Designing a minibinder for a Conexibacter ArsR family regulator

This site asks a binder to cover nonpolar side chains set among charged ones, and to supply hydrogen-bond partners for exposed loop backbone. The target is a DNA-binding ArsR family transcriptional regulator from Conexibacter, and the binder has 68 residues arranged in three helices. Every structure and every effect on binding described here is computed, not measured.

Target sequence: MPSEPSDAIDARVVKALSHPTRRRILELLQERELASPVELANELAIPLGTVSYHVRRLDQLGFIELATRTQRRGAIEHHYRARAALDLPRRRRRRATGEGPAAIVREALDEAQGALARGGFDAVEARADARALLLDEEGCAQARALLRSFEQTVERIERRSRRRLARGADGSARDAVALVVLFGRDG

Starting binder: SAGMTDEEIEAQARAYVNYILEETGTKLSEEKIDEMVEAVVKQTKKDPEISIYDYAWGAYVYVAFKAQ

Computed backbone of the complex, before any changes:
């Protein structure tokens, strides 16, 4: 068991590690053991230039390393791995399973509050709706089923979007959050 | 995190840090856990663009790397 570190935590390095794209890169490298920036860009549906930038920063910070080079389609691909000393938690979707709804809602509300502070809901594309409901037992069941259907639909939309981005579709990816909650007002 | 009190930010940061430590099976002193929480709180207040969970995850990765 490695001993805990003696140095004070550097909050600036914590921020650098907290970038969502860098986190996703580290998670994928842990799962795949090896990947090139091209492979990471395809999996993440993010432009290669963006992924390459984050890979260089993670390498500079010492969290990944160049492991091998391979030749593919006449080009040399640099394959990286997470350094062997890291034991990273696996990425999980934030859902009611295993983490509790309150934690998921709190995290999403924190993100929304940050976006609001930056004027993120002032754009015409932003969409928000909230409704007070009076539901009987059947209505509650139907509403929960609708939320499950919403989740499934969003997953399909994201998969299709990822495939189009991987094929070189015009425009850049957008990092977005969709939040839908259903809760009792009385507790 | 905008609009949250300092106490609310700290409570959420601590909850996420403890969750990540339990999920990874990582045992740290209470002092180190407090340092992680403090770093998460500091960055959340300075730049709320990144979620408290992402900061907690980043703090864990930093600590795990430095334990080498």
């Amino acid at each position: 068991m490695p001993s805990e570190p003696s140095d004070a935590i550097d909050a600036r390095v914590v921020k650098a590690l907290s970038h969502p794209t860098r986190r996703r890169i580290l998670e994928l490298l842990q799962e795949r053991e090896l990947a090139s920036p091209v492979e990471l860009a395809n999996e993440l549906a993010i432009p290669l230039g963006t992924v390459s930038y984050h890979v260089r920063r993670l390498d500079q910070l010492g969290f990944i390393e160049l492991a091998t080079r391979t030749q593919r389609r006449g080009a040399i691909e640099h394959h990286y791995r997470a350094r062997a000393a890291l034991d990273l938690p696996r990425r999980r979707r934030r859902r009611a399973t295993g983490e509790g709804p309150a934690a998921i809602v709190r995290e999403a509300l924190d993100e929304a509050q940050g976006a609001l502070a930056r004027g993120g809901f002032d754009a015409v594309e932003a969409r928000a709706d909230a409704r007070a409901l009076l539901l009987d037992e059947e209505g509650c069941a139907q509403a929960r089923a609708l939320l499950r259907s919403f989740e499934q639909t969003v997953e399909r939309i994201e998969r299709r979007s990822r495939r189009r981005l991987a094929r070189g579709a015009d425009g850049s990816a957008r990092d977005a959050v969709a939040l839908v909650v259903l809760f009792g007002r009385d507790g | 995190s905008a609009g949250m009190t300092d106490e609310e930010i700290e409570a959420q940061a601590r909850a996420y840090v403890n969750y990540i430590l339990e999920e990874t099976g990582t045992k740290l002193s209470e002092e180190k856990i407090d340092e992680m929480v403090e770093a998460v709180v500091k960055q959340t207040k300075k730049d709320p663009e990144i979620s408290i969970y992402d900061y907690a995850w980043g703090a864990y990765v930093y600590v795990a790397f430095k334990a080498q």

Each candidate carries substitutions in the binder and is compared with the parent, meaning the best design up to that point.

1. For the Ala2→Lys + Ser51→Lys candidate, we expect binding on par with the parent's. Neither loop position starts with a lasting contact. Lys2 still has none, while Lys51 rests against target Asp110. The binder shifts, gaining a hydrogen bond from its Glu35 to the backbone of target Ile9 but losing some packing at target Ala11 and Lys15. Gains and losses may cancel, and neither substitution is kept.

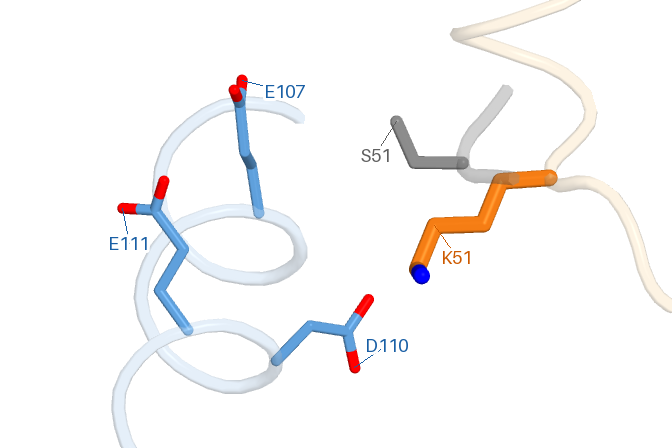
Ser51→Lys, with the old side chain in gray, the new one in orange, and target Glu107, Asp110 and Glu111 in blue. Only one of the repeated predictions is pictured each time, with dashes for its possible hydrogen bonds; the description keeps to bonds found in a majority of the models.

2. The predicted effect of Gln43→Tyr on affinity is detrimental. In the parent, this helix 2 glutamine hydrogen-bonds to the backbone of target Ala11 and lies against Ala11 and Lys15. The candidate cannot be placed reliably on the target, so it is only an inference that a broad, rigid ring fits this spot poorly. Gln43 stays.

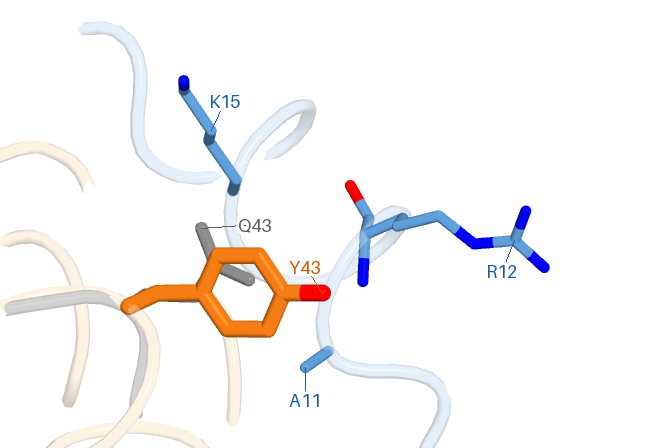
Gln43→Tyr overlaid on the parent's pose, with target Ala11, Arg12 and Lys15.

3. With Lys32→Gln + Ala64→Glu + Ala67→Ile, the binder is predicted to underperform the parent. Lys32, in helix 2, lies along target Glu4, Pro5 and Ile9 and hydrogen-bonds to the backbone of Pro5 and Asp7. The two helix 3 alanines only graze the target. No dependable pose emerges, and the loss cannot be assigned to any one substitution. All three are dropped.

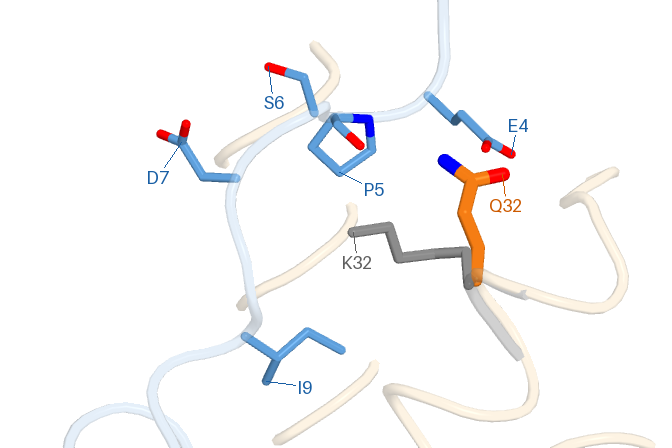
Lys32→Gln overlaid on the parent's pose, with target Glu4, Pro5, Asp7 and Ile9.

4. The Lys32→Pro candidate seems, in the model, to bind less strongly than the parent. Its placement is uncertain, but proline lacks the reach that lets lysine lie along the target's N-terminal loop. It also has no backbone NH and may disturb helix 2. The parent is retained.

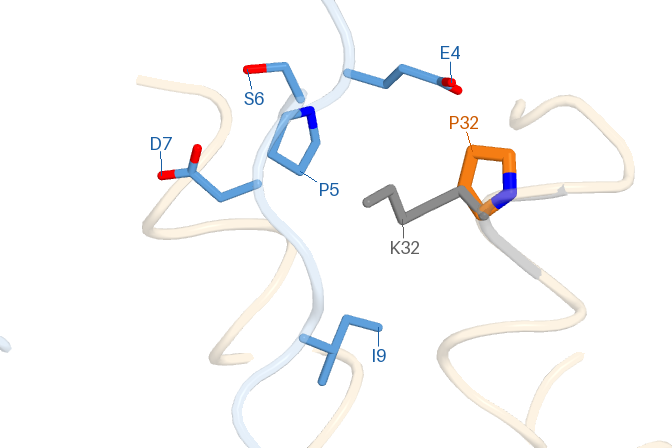
Lys32→Pro superimposed on the parent's pose beside target Glu4, Pro5, Asp7 and Ile9.

5. For Tyr55→Val + Gly58→Met, we expect binding to be far weaker than the parent's. Both positions are in helix 3, where Tyr55 covers target Lys15 and Ser18, and Gly58 just brushes target Val14, Leu17 and Ser18. Valine would cover less surface, and methionine may not fit where the helices approach so closely. Without a reliable pose or separate substitutions, either explanation remains possible. The pair is discarded.

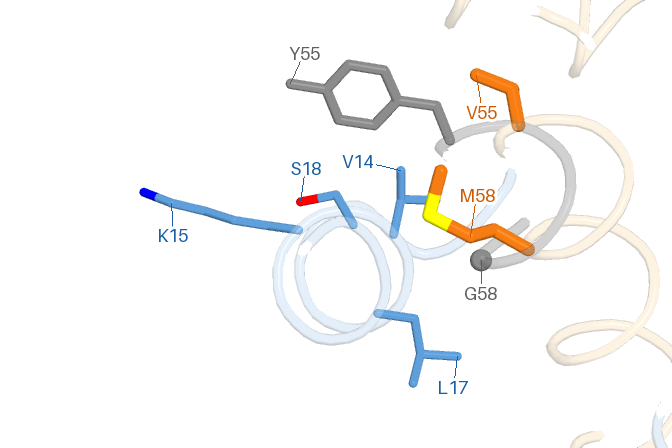
Tyr55→Val + Gly58→Met, with target Val14, Lys15, Leu17 and Ser18.

6. The effect of Asp47→Glu on affinity is computed to be detrimental. Asp47 sits in the loop after helix 2 and forms a salt bridge with target Lys15. Glutamate keeps the charge but adds a methylene, which suggests that the reach of the acid or the shape of the loop matters. There is no trustworthy pose to check this against, and Asp47 remains.

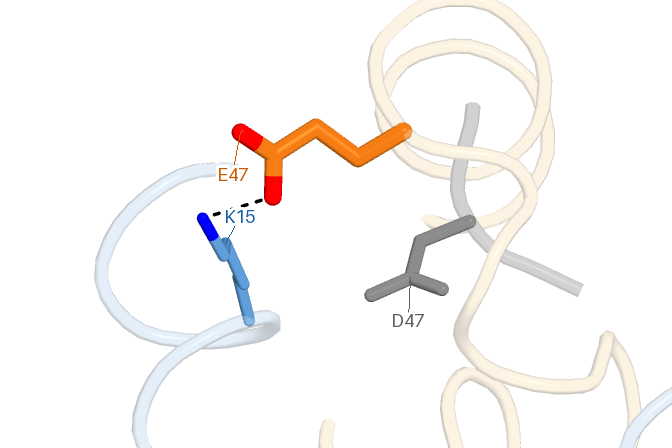
Asp47→Glu beside target Lys15.

7. Carrying Tyr62→Arg, the binder is predicted to fall far short of the parent. Tyr62, in helix 3, nestles among target Ile9, Asp10, Val13, Val14 and Leu17 and hydrogen-bonds to the backbone of Ala8 and Asp10. The candidate has no well-defined pose, but a charged group is probably costly in such nonpolar surroundings. The tyrosine is kept.

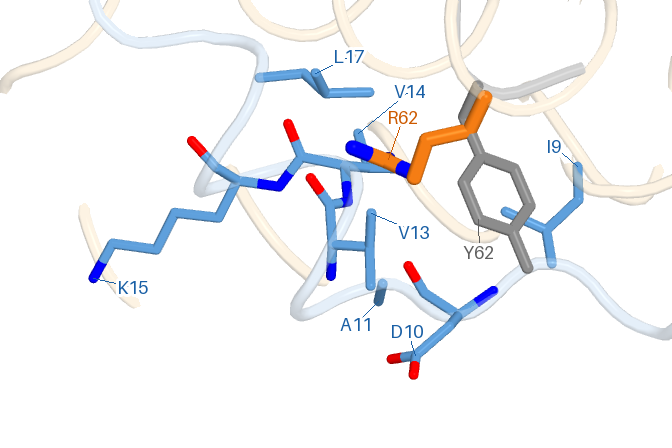
Tyr62→Arg overlaid on the parent's pose, with target Ile9, Asp10, Val13, Val14 and Leu17.

8. Modelling suggests that the Lys32→Phe candidate binds about as strongly as the parent. Phenylalanine gives up lysine's hydrogen bonds but still lies against target Glu4, Pro5 and Ile9, so packing may matter more here than charge. The binder also moves: its Glu35 gains a hydrogen bond to the backbone of target Ile9, while some packing is lost elsewhere. The substitution is not carried forward.

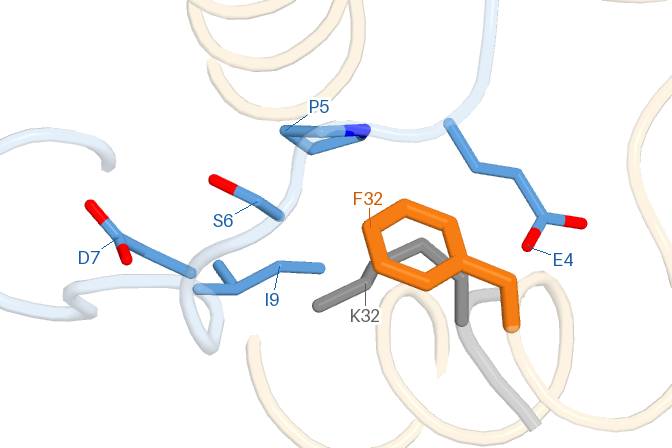
Lys32→Phe, with target Glu4, Pro5, Asp7 and Ile9.

9. For the Ile50→Val + Tyr62→His candidate, we expect weaker binding than the parent's. Ile50, in a loop, touches target Ser18, and valine has less reach. Histidine is smaller and more polar than tyrosine, and may neither fill the same space nor reach the target backbone. The pose is uncertain and the two effects cannot be separated. Neither substitution is adopted.

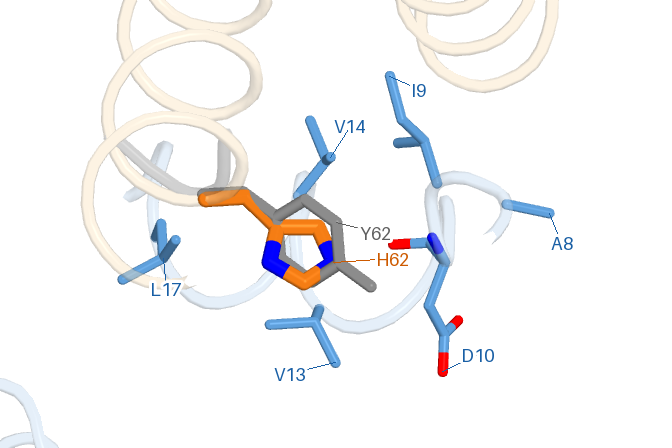
Tyr62→His overlaid on the parent's pose, with target Ala8, Ile9, Asp10, Val13, Val14 and Leu17.

10. The predicted effect of Ala39→Val on affinity is beneficial. Alanine at this helix 2 position reaches only target Ala11, whereas valine also meets Ile9 and Val14. Its two extra methyl groups plausibly fill spare room over this nonpolar patch. As the pose adjusts, binder Glu35 gains a hydrogen bond to the backbone of target Ile9, though binder Gln43 and Tyr62 ease away from target Lys15 and Leu17, respectively. This candidate becomes the parent.

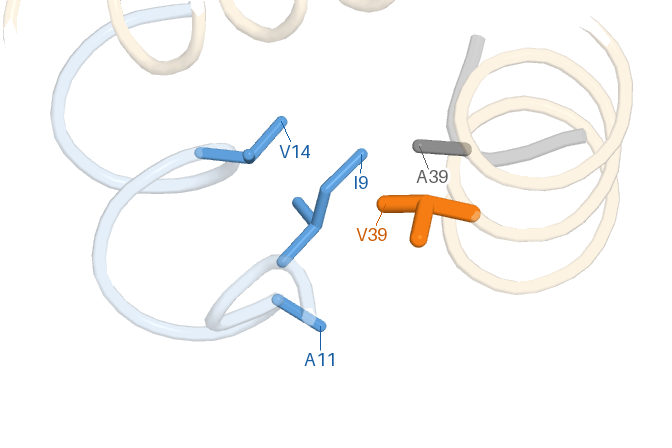
Ala39→Val, with target Ile9, Ala11 and Val14.

11. With Glu22→Asp + Tyr53→Arg + Ala64→Val, the binder is predicted to perform like the parent. Position 22, in helix 1, makes no lasting contact either way. In helix 3, Tyr53 only skims target Arg23, while Arg53 forms a salt bridge with target Glu107 but brings its positive charge close to Arg23. Position 64 goes from grazing target Ala85 to resting on Leu88, and the pose shifts. Repulsion may offset the new contacts. The parent is unchanged.

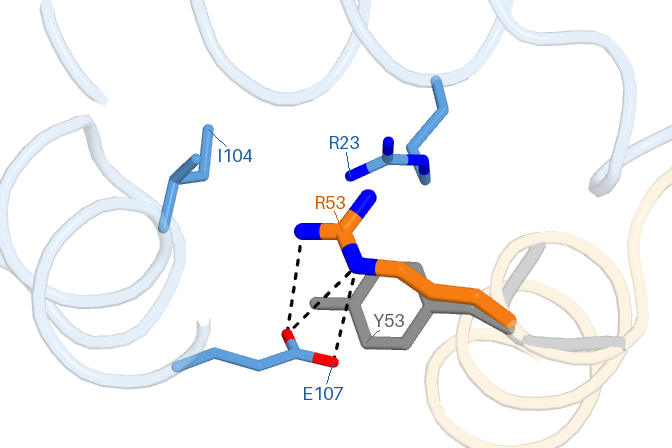
Tyr53→Arg with target Arg23, Ile104 and Glu107, the parent overlaid on the new pose.

12. The Tyr19→Gln + Lys66→Trp candidate appears, by prediction, to bind less strongly than the parent. Neither residue at position 19, in helix 1, engages the target steadily. In helix 3, Lys66 touches target Pro5, whereas Trp66 meets Phe63 instead. The binder shifts, and its losses include the hydrogen bond from Lys32 to target Asp7 and the packing of Ile50 against target Ser18. The bulky ring may drive this movement, although it is not tried alone. Both substitutions are dropped.

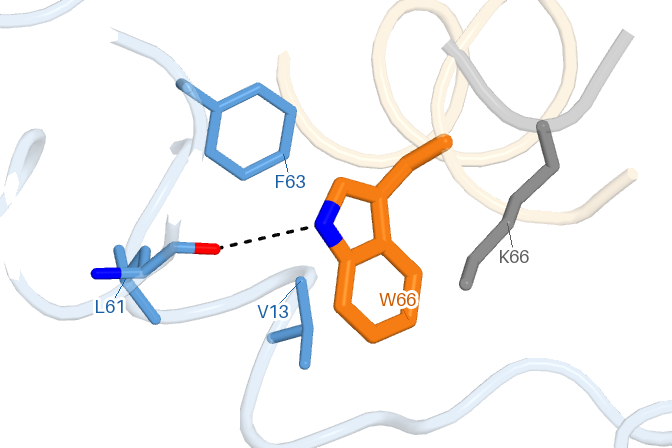
Lys66→Trp with target Val13, Leu61 and Phe63, the parent overlaid on the new pose.

13. For Ile20→Phe + Ser29→Gly, we expect stronger binding than the parent's. Ile20, in helix 1, has no stable contact, but Phe20 reaches target Pro89, and aromatic rings often pair well with proline. In the loop that follows, Gly29 gives up serine's hydrogen bonds to target Glu4. The new packing may outweigh that loss, or glycine may ease the turn. Both substitutions pass into the new parent.

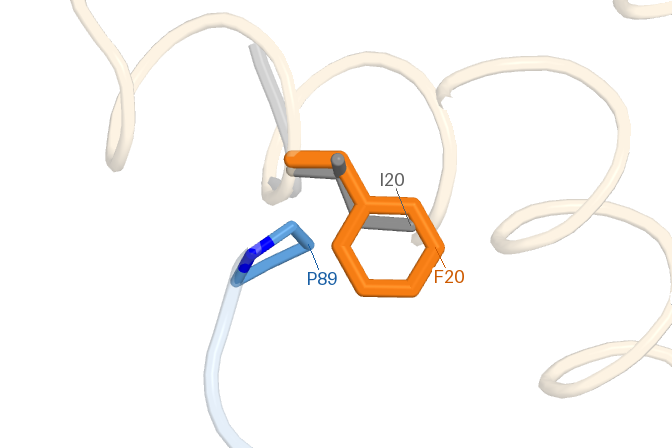
Ile20→Phe with target Pro89, the parent overlaid on the new pose.

14. The computed effect of Lys32→Asp on affinity is detrimental. In this parent, Lys32 hydrogen-bonds to the backbone of target Asp7 and leans on Ile9. Aspartate does neither, probably because it is short and brings negative charge toward an acidic loop. A hydrogen bond gained between binder Tyr62 and the backbone of target Ala8 apparently does not compensate. Lys32 stays.

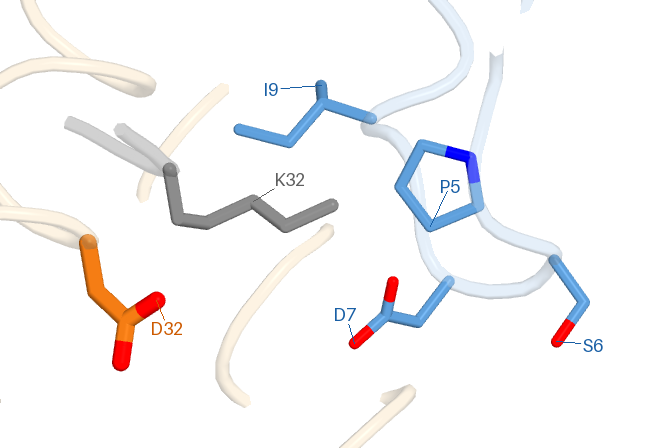
Lys32→Asp, with target Pro5, Ser6, Asp7 and Ile9.

15. With Tyr19→Glu + Glu23→Gln + Gln43→Leu, the binder is predicted to outperform the parent. In helix 1, Glu19 forms a salt bridge with target Arg92, which tyrosine only brushes. Gln23, unlike the unengaged glutamate, rests on target Pro89 and hydrogen-bonds to the backbone of Arg90. In helix 2, Gln43 has by now only glancing contacts, while Leu43 settles against target Val14 and Lys15. Each change looks chemically suited to its neighbours, but their shares of the gain are unknown. All three are kept.

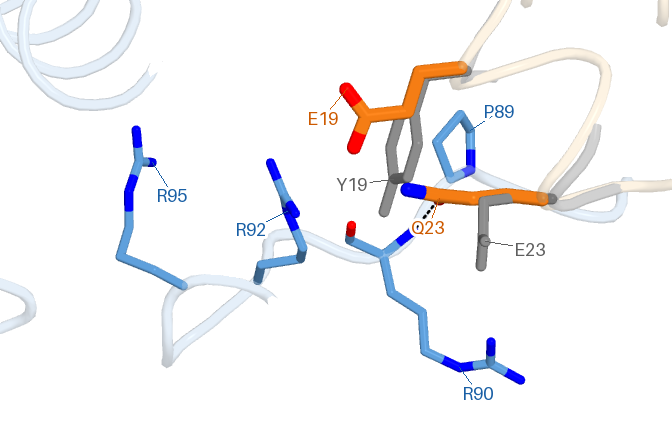
Tyr19→Glu + Glu23→Gln, with target Pro89, Arg90, Arg92 and Arg95.

Candidate 15 is the best design overall, with a confidently modelled interface and predicted binding far stronger than the starting binder's. It carries Tyr19→Glu + Ile20→Phe + Glu23→Gln + Ser29→Gly + Ala39→Val + Gln43→Leu.

Final binder: SAGMTDEEIEAQARAYVNEFLEQTGTKLGEEKIDEMVEVVVKLTKKDPEISIYDYAWGAYVYVAFKAQ

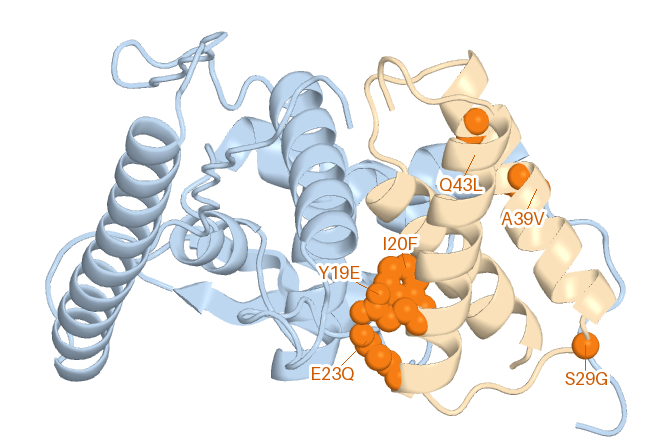
The final complex, with the target in pale blue, the binder in pale orange and the substituted side chains as orange spheres.

The predictions favor an interface built around the aromatic residues of binder helix 3. Tyr62 combines packing on target Ile9, Val13 and Val14 with backbone hydrogen bonding, and Tyr55 covers target Lys15 and Ser18. Binder Trp57, Tyr60 and Phe65 extend this surface, and Asp54 pairs with target Arg23 and Arg118, although no candidate varies these four.

Around that core, the favored binder has aliphatic side chains at 39 and 43, a residue at 32 that can pack against target Ile9, and aspartate at 47 for target Lys15. Toward the target's Pro89 to Arg92 loop, it presents an acid at 19, an aromatic ring at 20 and a neutral amide at 23. These three, like Leu43 and Gly29, are supported only in combination.

The predictions argue against arginine at binder position 62, proline or aspartate at 32, tyrosine at 43 and glutamate at 47. They also strongly disfavor Tyr55→Val + Gly58→Met, and suggest caution with histidine at 62 and tryptophan at 66.